Interviewer: What chemical problem does this site on thioredoxin from Bacteroidota pose?

Designer: It mixes exposed hydrophobic side chains with charged and polar ones, so a binder has to cover the greasy parts while giving the polar groups suitable partners. All structures and binding effects discussed here come from computation, not measurement.

Interviewer: The target sequence is MLFVLSCSKTEKLNTIVSDDATGDSIFLGYGTVDVLKHDIFRKYYVDGLNDYHPADSLIDSLRPALKAVTFKVIMGTWDTRSRKVVPQLFNVLFSVGSYDPSSQSNVELIGVNRAMKAGNIDLDDYKVKRLPLIIVYRSGEEAGRLQGKLSEPMEKVLFDILTKKK

The starting design, a 71-residue minibinder that meets the target with two helices, is MSPRLRELLASLGRDLTVLPELEAAFGRSEERLRRAGASKGKQRKVARRNRAILENYRQQIAVVLRQIAAQ

Folding the sequences together gives this model.
């Protein structure tokens, strides 16, 4: 867990580096929502919070379903789908009122470069196929995941993951 | 200064940059809805959502400020 590792003197959060492929600045490694506020991503974050309008009925249904839920997000700040989809996640969480600003473990971010690497972080166990990858945990256990282009609205995908019977 | 305090101050700076940008974007989009003749119901729903997002954002700032004060 990213925040367990914050006790380590060797890892930084919200690190911005030069992308080897383009020379542009990118987020690499572990991060929090704070990195989305950096100038390299802020426009997409603000636009996503402003332009995306989740369905009200699903927001009401998600409010009880989002208790004890956390997210791990593997993304690229250079990636067009990450620029669209990741802010939509936060739009939904803020609209529901379920995002707890006092807890940085609500949503954990991992930034990758164009080679799909995040420095020394081992990503193999996540089985990343497309960006962004959003893994949904309920009470510490994986409840579902989504990646790449969404075929349904964010609030519908989350509702289906969190209400699906086993 | 401590690395933790430095991190908190940087976070606060980003928050103080984003908040006015959000407020301006929300204001422009609400005006666009009004000028486009959107129903009063839709206008109220969008404004309510925007206020909820801004309130959460102000709470994020308040948390950072309390953490700074605790350093």
């Amino acid at each position: 867990m990213l925040f367990v590792l914050s006790c380590s003197k060797t890892e930084k959060l919200n690190t911005i580096v030069s992308d080897d492929a383009t020379g542009d600045s990118i987020f690499l490694g572990y991060g929090t929502v704070d990195v989305l506020k950096h100038d390299i991503f802020r426009k997409y974050y603000v636009d996503g919070l402003n332009d995306y309008h989740p369905a009200d009925s699903l927001i009401d249904s998600l409010r009880p379903a989002l208790k004890a839920v956390t997210f791990k997000v593997i993304m690229g700040t250079w990636d067009t789908r990450s620029r669209k989809v990741v802010p939509q996640l936060f739009n939904v969480l803020f609209s529901v009122g379920s995002y707890d600003p006092s807890s940085q473990s609500n949503v954990e971010l991992i930034g990758v470069n164009r080679a799909m690497k995040a420095g020394n972080i081992d990503l193999d166990d996540y089985k990343v196929k497309r960006l962004p990858l959003i893994i949904v945990y309920r009470s510490g256990e994986e409840a579902g995941r989504l990646q790449g282009k969404l075929s349904e609205p964010m609030e519908k995908v989350l509702f289906d993951i969190l209400t699906k019977k086993k | 200064m401590s690395p933790r305090l430095r991190e908190l101050l940087a976070s606060l700076g980003r928050d103080l940059t984003v908040l006015p940008e959000l407020e301006a974007a929300f204001g422009r989009s609400e005006e666009r809805l009004r000028r486009a003749g959107a129903s009063k119901g839709k206008q109220r729903k969008v404004a309510r959502r925007n206020r909820a997002i801004l309130e959460n954002y102000r709470q994020q700032i308040a948390v950072v400020l309390r953490q700074i004060a605790a350093q």

With that as the reference, what does p.Lys45Arg do in the first round?

Designer: Binder Lys45, in helix 2, rests against target Asp56. With arginine, predicted affinity decreases. Arg45 forms a salt bridge to Asp56, but binder Asn56 and Gln60 lose their hydrogen bonds to the target's Tyr99 backbone and Lys37. Those losses may outweigh the new charge pair.

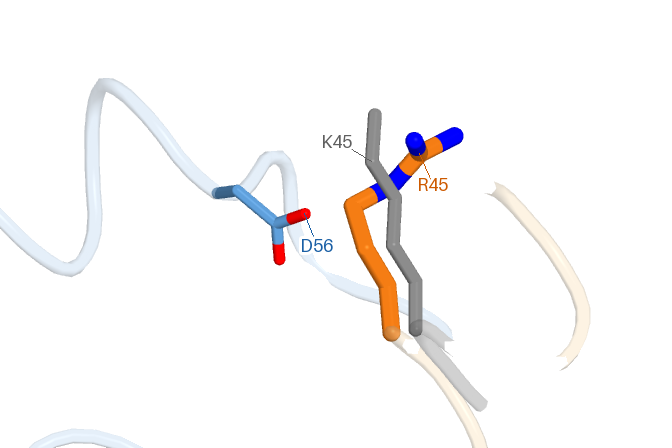
The p.Lys45Arg edit beside target Asp56, with the old side chain gray, the new one orange and target residues blue, as in all close-ups. Only one of the repeated predictions is pictured each time, with dashes for its possible hydrogen bonds; a bond that most other predictions lack is treated as absent in the text.

Interviewer: What about p.Gln60Phe?

Designer: Binder Gln60, in helix 2, hydrogen-bonds to target Lys37 and lies against Tyr99 and Pro101. The edit is computed to be unfavorable. The ring touches target Phe94 and Ser102 instead, and cannot replace the amide's bond to Lys37, which is a plausible cost.

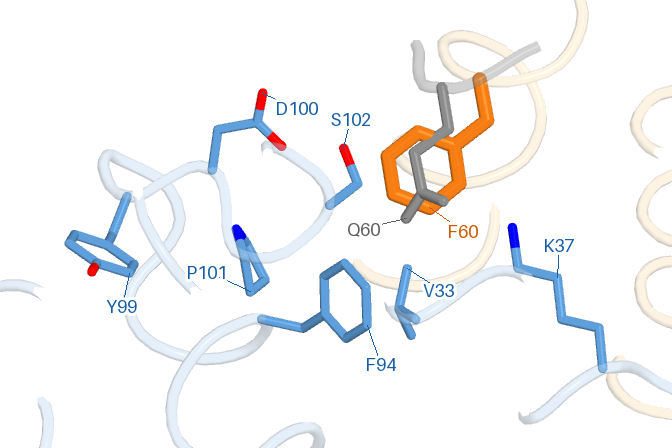
The p.Gln60Phe edit among target residues including Lys37, Phe94, Tyr99, Pro101 and Ser102.

Interviewer: And p.Met1Pro?

Designer: Binder Met1 sits in the terminal loop and has no lasting contact with the target. Predicted affinity is essentially unchanged. Proline makes no contact either, which probably explains the indifference. The reference stays.

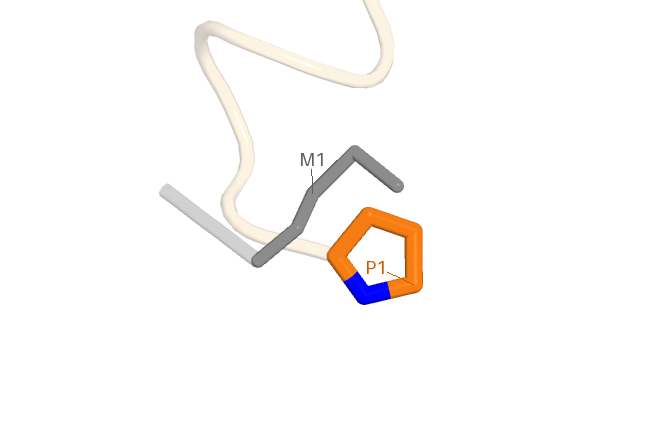
The p.Met1Pro edit, with no target residue near enough to draw.

Interviewer: How does p.Ser11Pro fare?

Designer: Binder Ser11, in helix 1, hydrogen-bonds to target Asp34. This variant is expected to be a weaker binder. Proline only grazes Asp34 and has no hydrogen to donate. It also lacks the backbone NH that helices rely on, so both the lost bond and local strain could contribute.

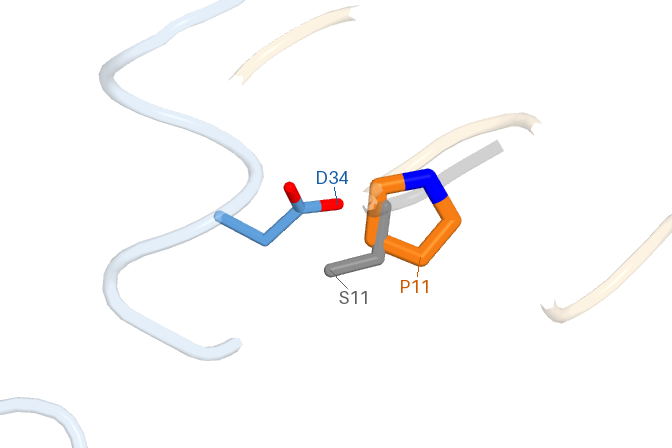
The p.Ser11Pro edit beside target Asp34.

Interviewer: What happens with p.Gln60Asp?

Designer: This again replaces the glutamine that reaches target Lys37, Tyr99 and Pro101, and predicted affinity decreases. Aspartate hydrogen-bonds to target Ser102 but forms no salt bridge with Lys37. Together with the phenylalanine result, that suggests the position needs both reach and a polar tip.

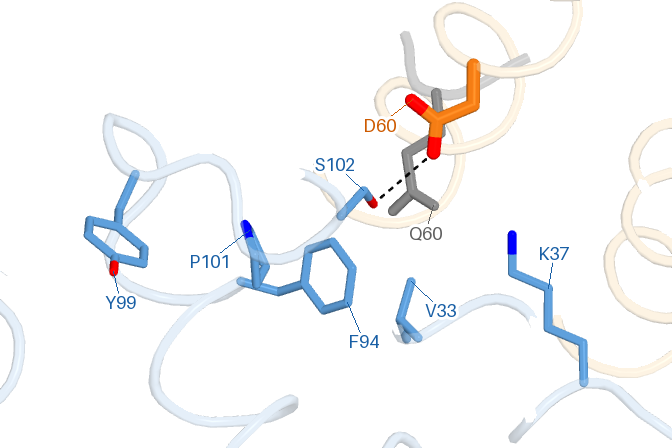
The p.Gln60Asp edit with target Lys37, Tyr99, Pro101 and Ser102 among the residues shown.

Interviewer: And p.Ser11Asp?

Designer: Here the serine bonded to target Asp34 gives way to an acid. The change is computed to be unfavorable. Asp11 still touches Asp34, but the two negative charges probably repel. Both replacements at this position remove the hydroxyl, so I infer that a hydrogen-bond donor suits it.

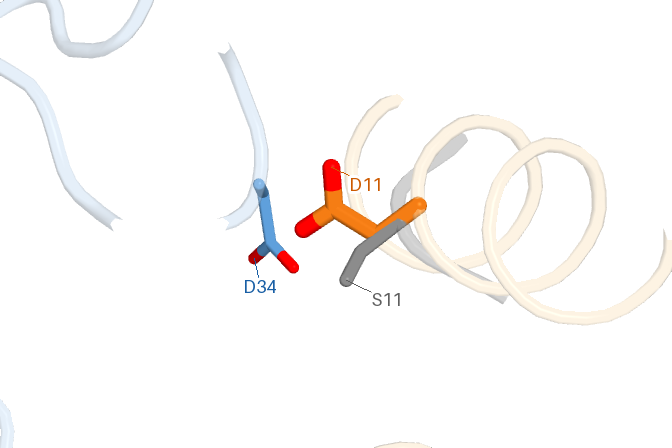
The p.Ser11Asp edit next to target Asp34.

Interviewer: What does p.Leu9Arg do?

Designer: Binder Leu9, in helix 1, does not engage the target. Predicted affinity stays about level. Arginine also remains out of contact, so its charge apparently has little to act on. The starting design is still the reference.

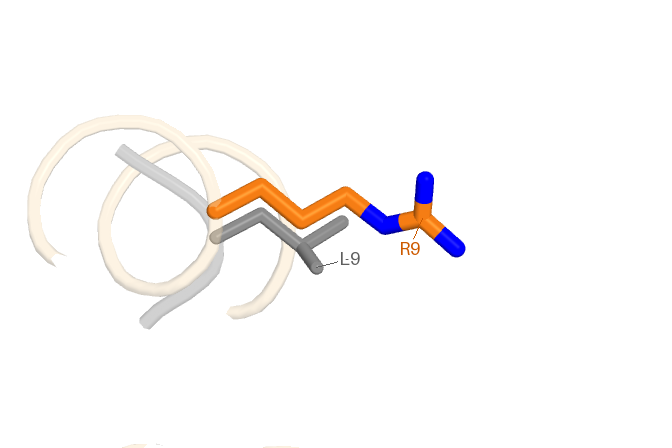
The p.Leu9Arg edit, with no target residue within drawing range.

Interviewer: How about p.Asn56Ser?

Designer: Binder Asn56, in helix 2, nestles against target Phe94 and Tyr99 and hydrogen-bonds to the Tyr99 backbone. The serine variant is expected to be a weaker binder. Serine just brushes Phe94, and the backbone bond is gone. It is polar too, but seems too short to do the same job.

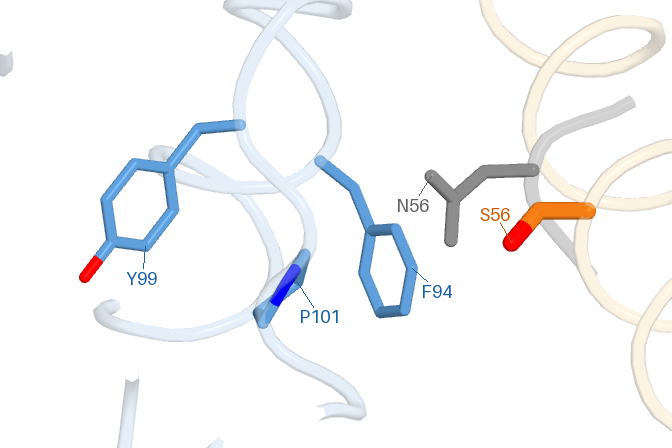
The p.Asn56Ser edit near target Phe94, Tyr99 and Pro101.

Interviewer: What comes of p.Glu21Val?

Designer: Binder Glu21, in helix 1, lies along target Arg42 and forms a salt bridge with it. Predicted affinity decreases sharply. Valine touches target Val46 but loses Arg42 altogether, and helix 2 gives up contacts with target Tyr99 and Pro101. A short, branched side chain may lack the reach needed here, and valine is also a poor helix former.

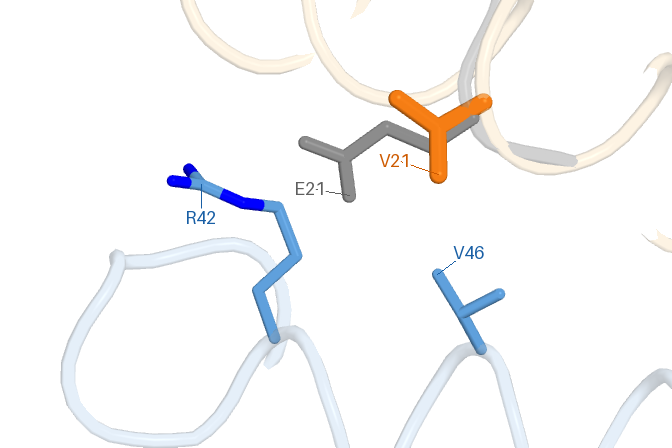
The p.Glu21Val edit with target Arg42 and Val46.

Interviewer: And p.Ile53Glu?

Designer: Binder Ile53, in helix 2, sits against target Phe94. This edit is computed to be strongly unfavorable. The variant has no reliably predicted binding arrangement, so I can't describe its contacts. A likely cause is the cost of stripping water from a carboxylate to set it against a hydrophobic surface.

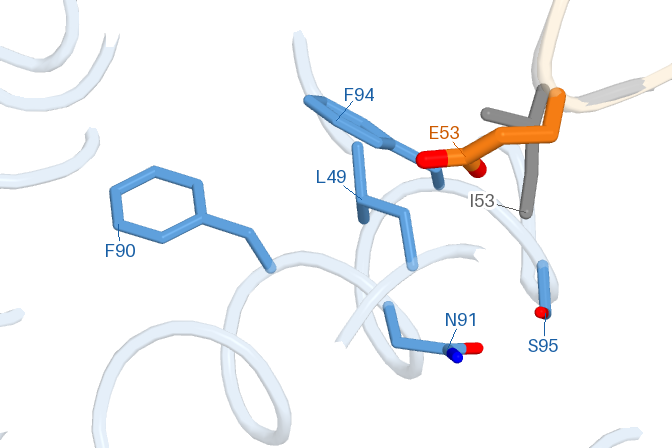
The p.Ile53Glu variant laid onto the earlier design's pose, near target Leu49, Phe90, Asn91, Phe94 and Ser95.

Interviewer: What is the result of p.Pro20Ala?

Designer: Binder Pro20 lies within helix 1 and makes no regular contact with the target. Predicted affinity increases, and this variant becomes the reference. Alanine doesn't touch the target either, though neighboring Glu21 gains contact with target Val46 and binder Phe26 loses contact with target Leu49. Those shifts don't clearly explain the gain. Alanine restores a backbone NH and favors helices, so it may steady the segment that faces target Arg42.

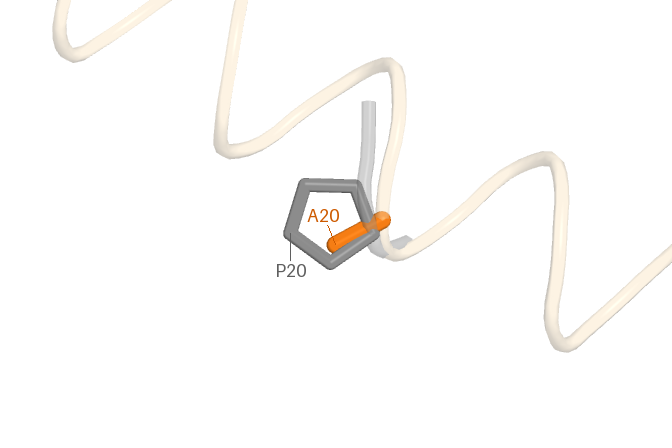
The p.Pro20Ala edit, with no target residue close enough to show.

Interviewer: On that reference, what does p.Leu22Phe do?

Designer: Binder Leu22, in helix 1, fits against target Val46 and Leu49. The variant is expected to be a much weaker binder. Phenylalanine keeps both neighbors and adds target Tyr45, but binder Ser11 loses its bond to target Asp34, and binder Asn56 trades the target's Tyr99 backbone for Asp100 and Ser102. The larger ring probably shifts how both helices sit.

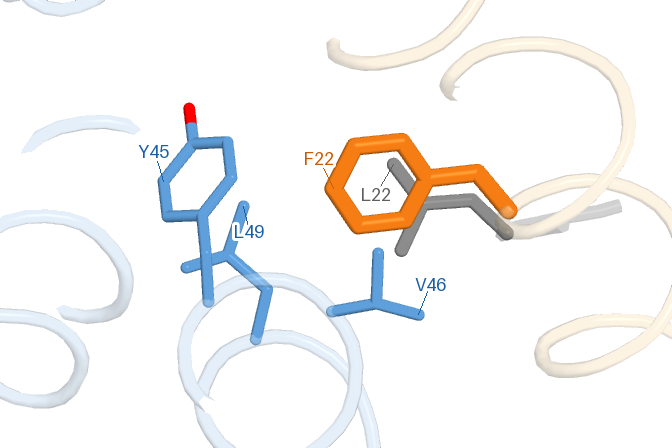
The p.Leu22Phe edit with target Tyr45, Val46 and Leu49.

Interviewer: And p.Tyr57Leu?

Designer: In the current reference, binder Tyr57 in helix 2 touches target Lys37, Tyr45 and Phe94 and hydrogen-bonds to Tyr45. The edit is computed to be favorable, so the reference now carries p.Pro20Ala+p.Tyr57Leu. Leucine makes only glancing contact with Lys37, so the contacts don't account for the gain. Perhaps a smaller side chain that favors helices lets its neighbors settle more comfortably.

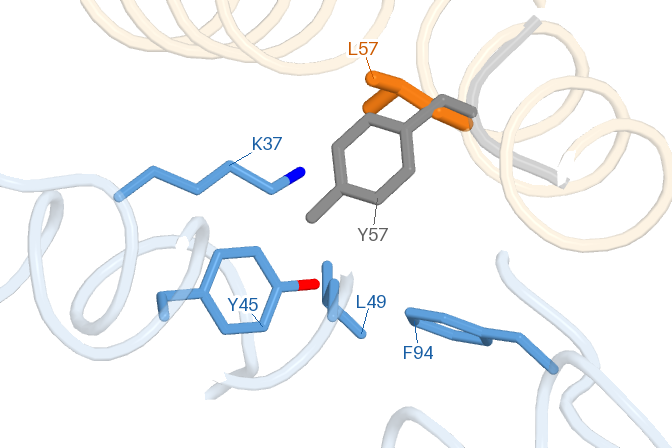
The p.Tyr57Leu edit among target Lys37, Tyr45, Leu49 and Phe94.

Interviewer: How does p.Glu21Arg turn out?

Designer: Binder Glu21 now touches target Val46 as well as Arg42, with the salt bridge intact. Predicted affinity hardly moves, and the reference stands. Arginine keeps contact with both residues despite bringing a positive charge near Arg42. That suggests a long side chain matters more here than the charge pair.

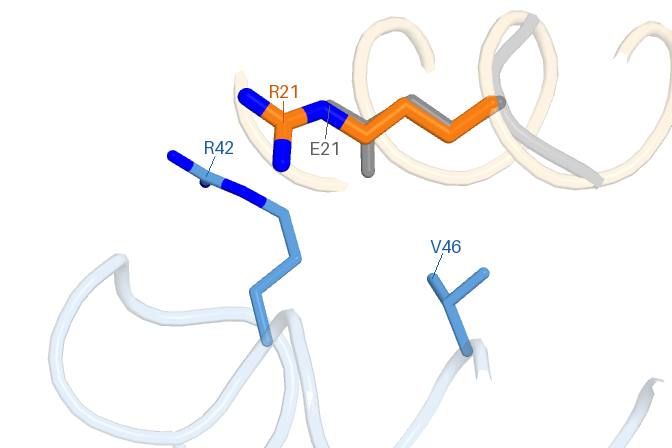
The p.Glu21Arg edit beside target Arg42 and Val46.

Interviewer: What about p.Ser29Gln?

Designer: Binder Ser29, in helix 1, hydrogen-bonds to target Asn50. The edit is computed to be roughly neutral and is not carried forward. Glutamine bonds to the side chain and backbone of Asn50 and to target His53. The added bonds may merely repay the cost of displacing water and fixing a flexible side chain in place.

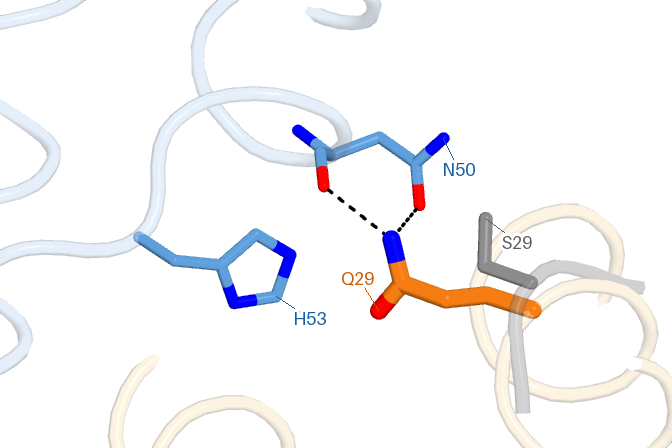
The p.Ser29Gln edit with target Asn50 and His53.

Interviewer: And p.Glu21Met?

Designer: The glutamate being replaced pairs with target Arg42 and touches Val46. The variant is expected to bind about as well as the reference, which keeps Glu21. Methionine lies against both residues without any salt bridge. Glutamate, arginine and methionine all have the reach that valine lacks, although valine was tried with Pro20 and Tyr57 still present, so the comparison is imperfect.

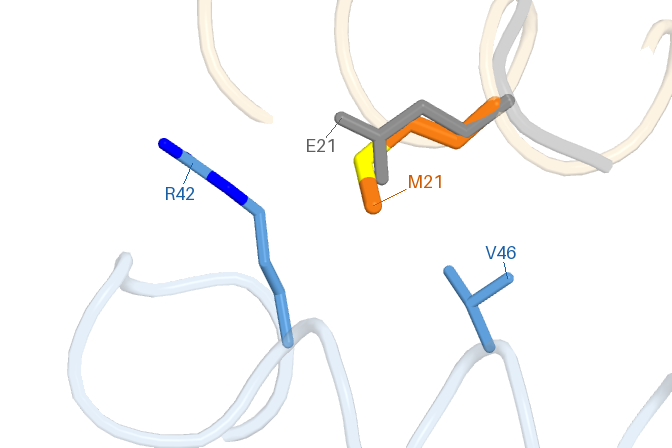
The p.Glu21Met edit next to target Arg42 and Val46.

Interviewer: What does p.Lys45Arg do on this reference?

Designer: Here binder Lys45 already forms a salt bridge with target Asp56. Predicted affinity is about the same, so lysine stays. Arginine keeps the bridge and rests against Asp56, apparently adding little. The same edit lowered predicted affinity in the starting design, so its effect seems to depend on the rest of the binder.

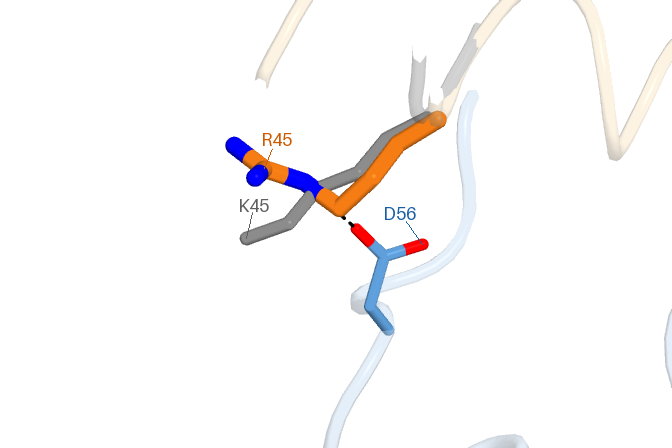
The p.Lys45Arg edit beside target Asp56.

Interviewer: Which design is best overall?

Designer: The one carrying p.Pro20Ala+p.Tyr57Leu. It is expected to be a much stronger binder than the starting design, and its interface is predicted with confidence. Its sequence is MSPRLRELLASLGRDLTVLAELEAAFGRSEERLRRAGASKGKQRKVARRNRAILENLRQQIAVVLRQIAAQ

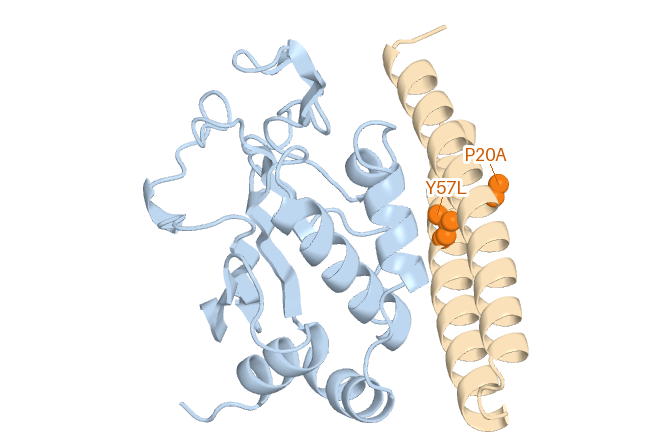
The whole final complex, with the target pale blue, the binder pale orange and the side chains that differ from the start as orange spheres.

Interviewer: So what does this target want from a binder?

Designer: The predictions favor a hydrophobic center of moderate bulk, with binder Leu22 against target Val46 and Leu49, and binder Ile53 against target Leu49 and Phe94. Around it they favor polar groups with the right reach: the Ser11 hydroxyl for target Asp34, the Asn56 amide for the target's Tyr99 backbone, and the Gln60 amide for target Lys37. Binder position 21 appears to need a long side chain alongside target Arg42, whatever its charge.

The modelled interface also pairs binder Arg14, Asp15 and Lys45 with target Asp34, Lys37 and Asp56, respectively, and binder Arg49 bonds to the target backbone at Leu49, Asn50 and Tyr52. Of these, only Lys45 was varied.

In the binder, the predictions prefer alanine to proline at 20 and leucine to tyrosine at 57, though neither gain comes from a new contact by that residue. They argue against proline at 11, acids at 11, 53 or 60, aromatic rings at 22 or 60, and short side chains at 21 or 56.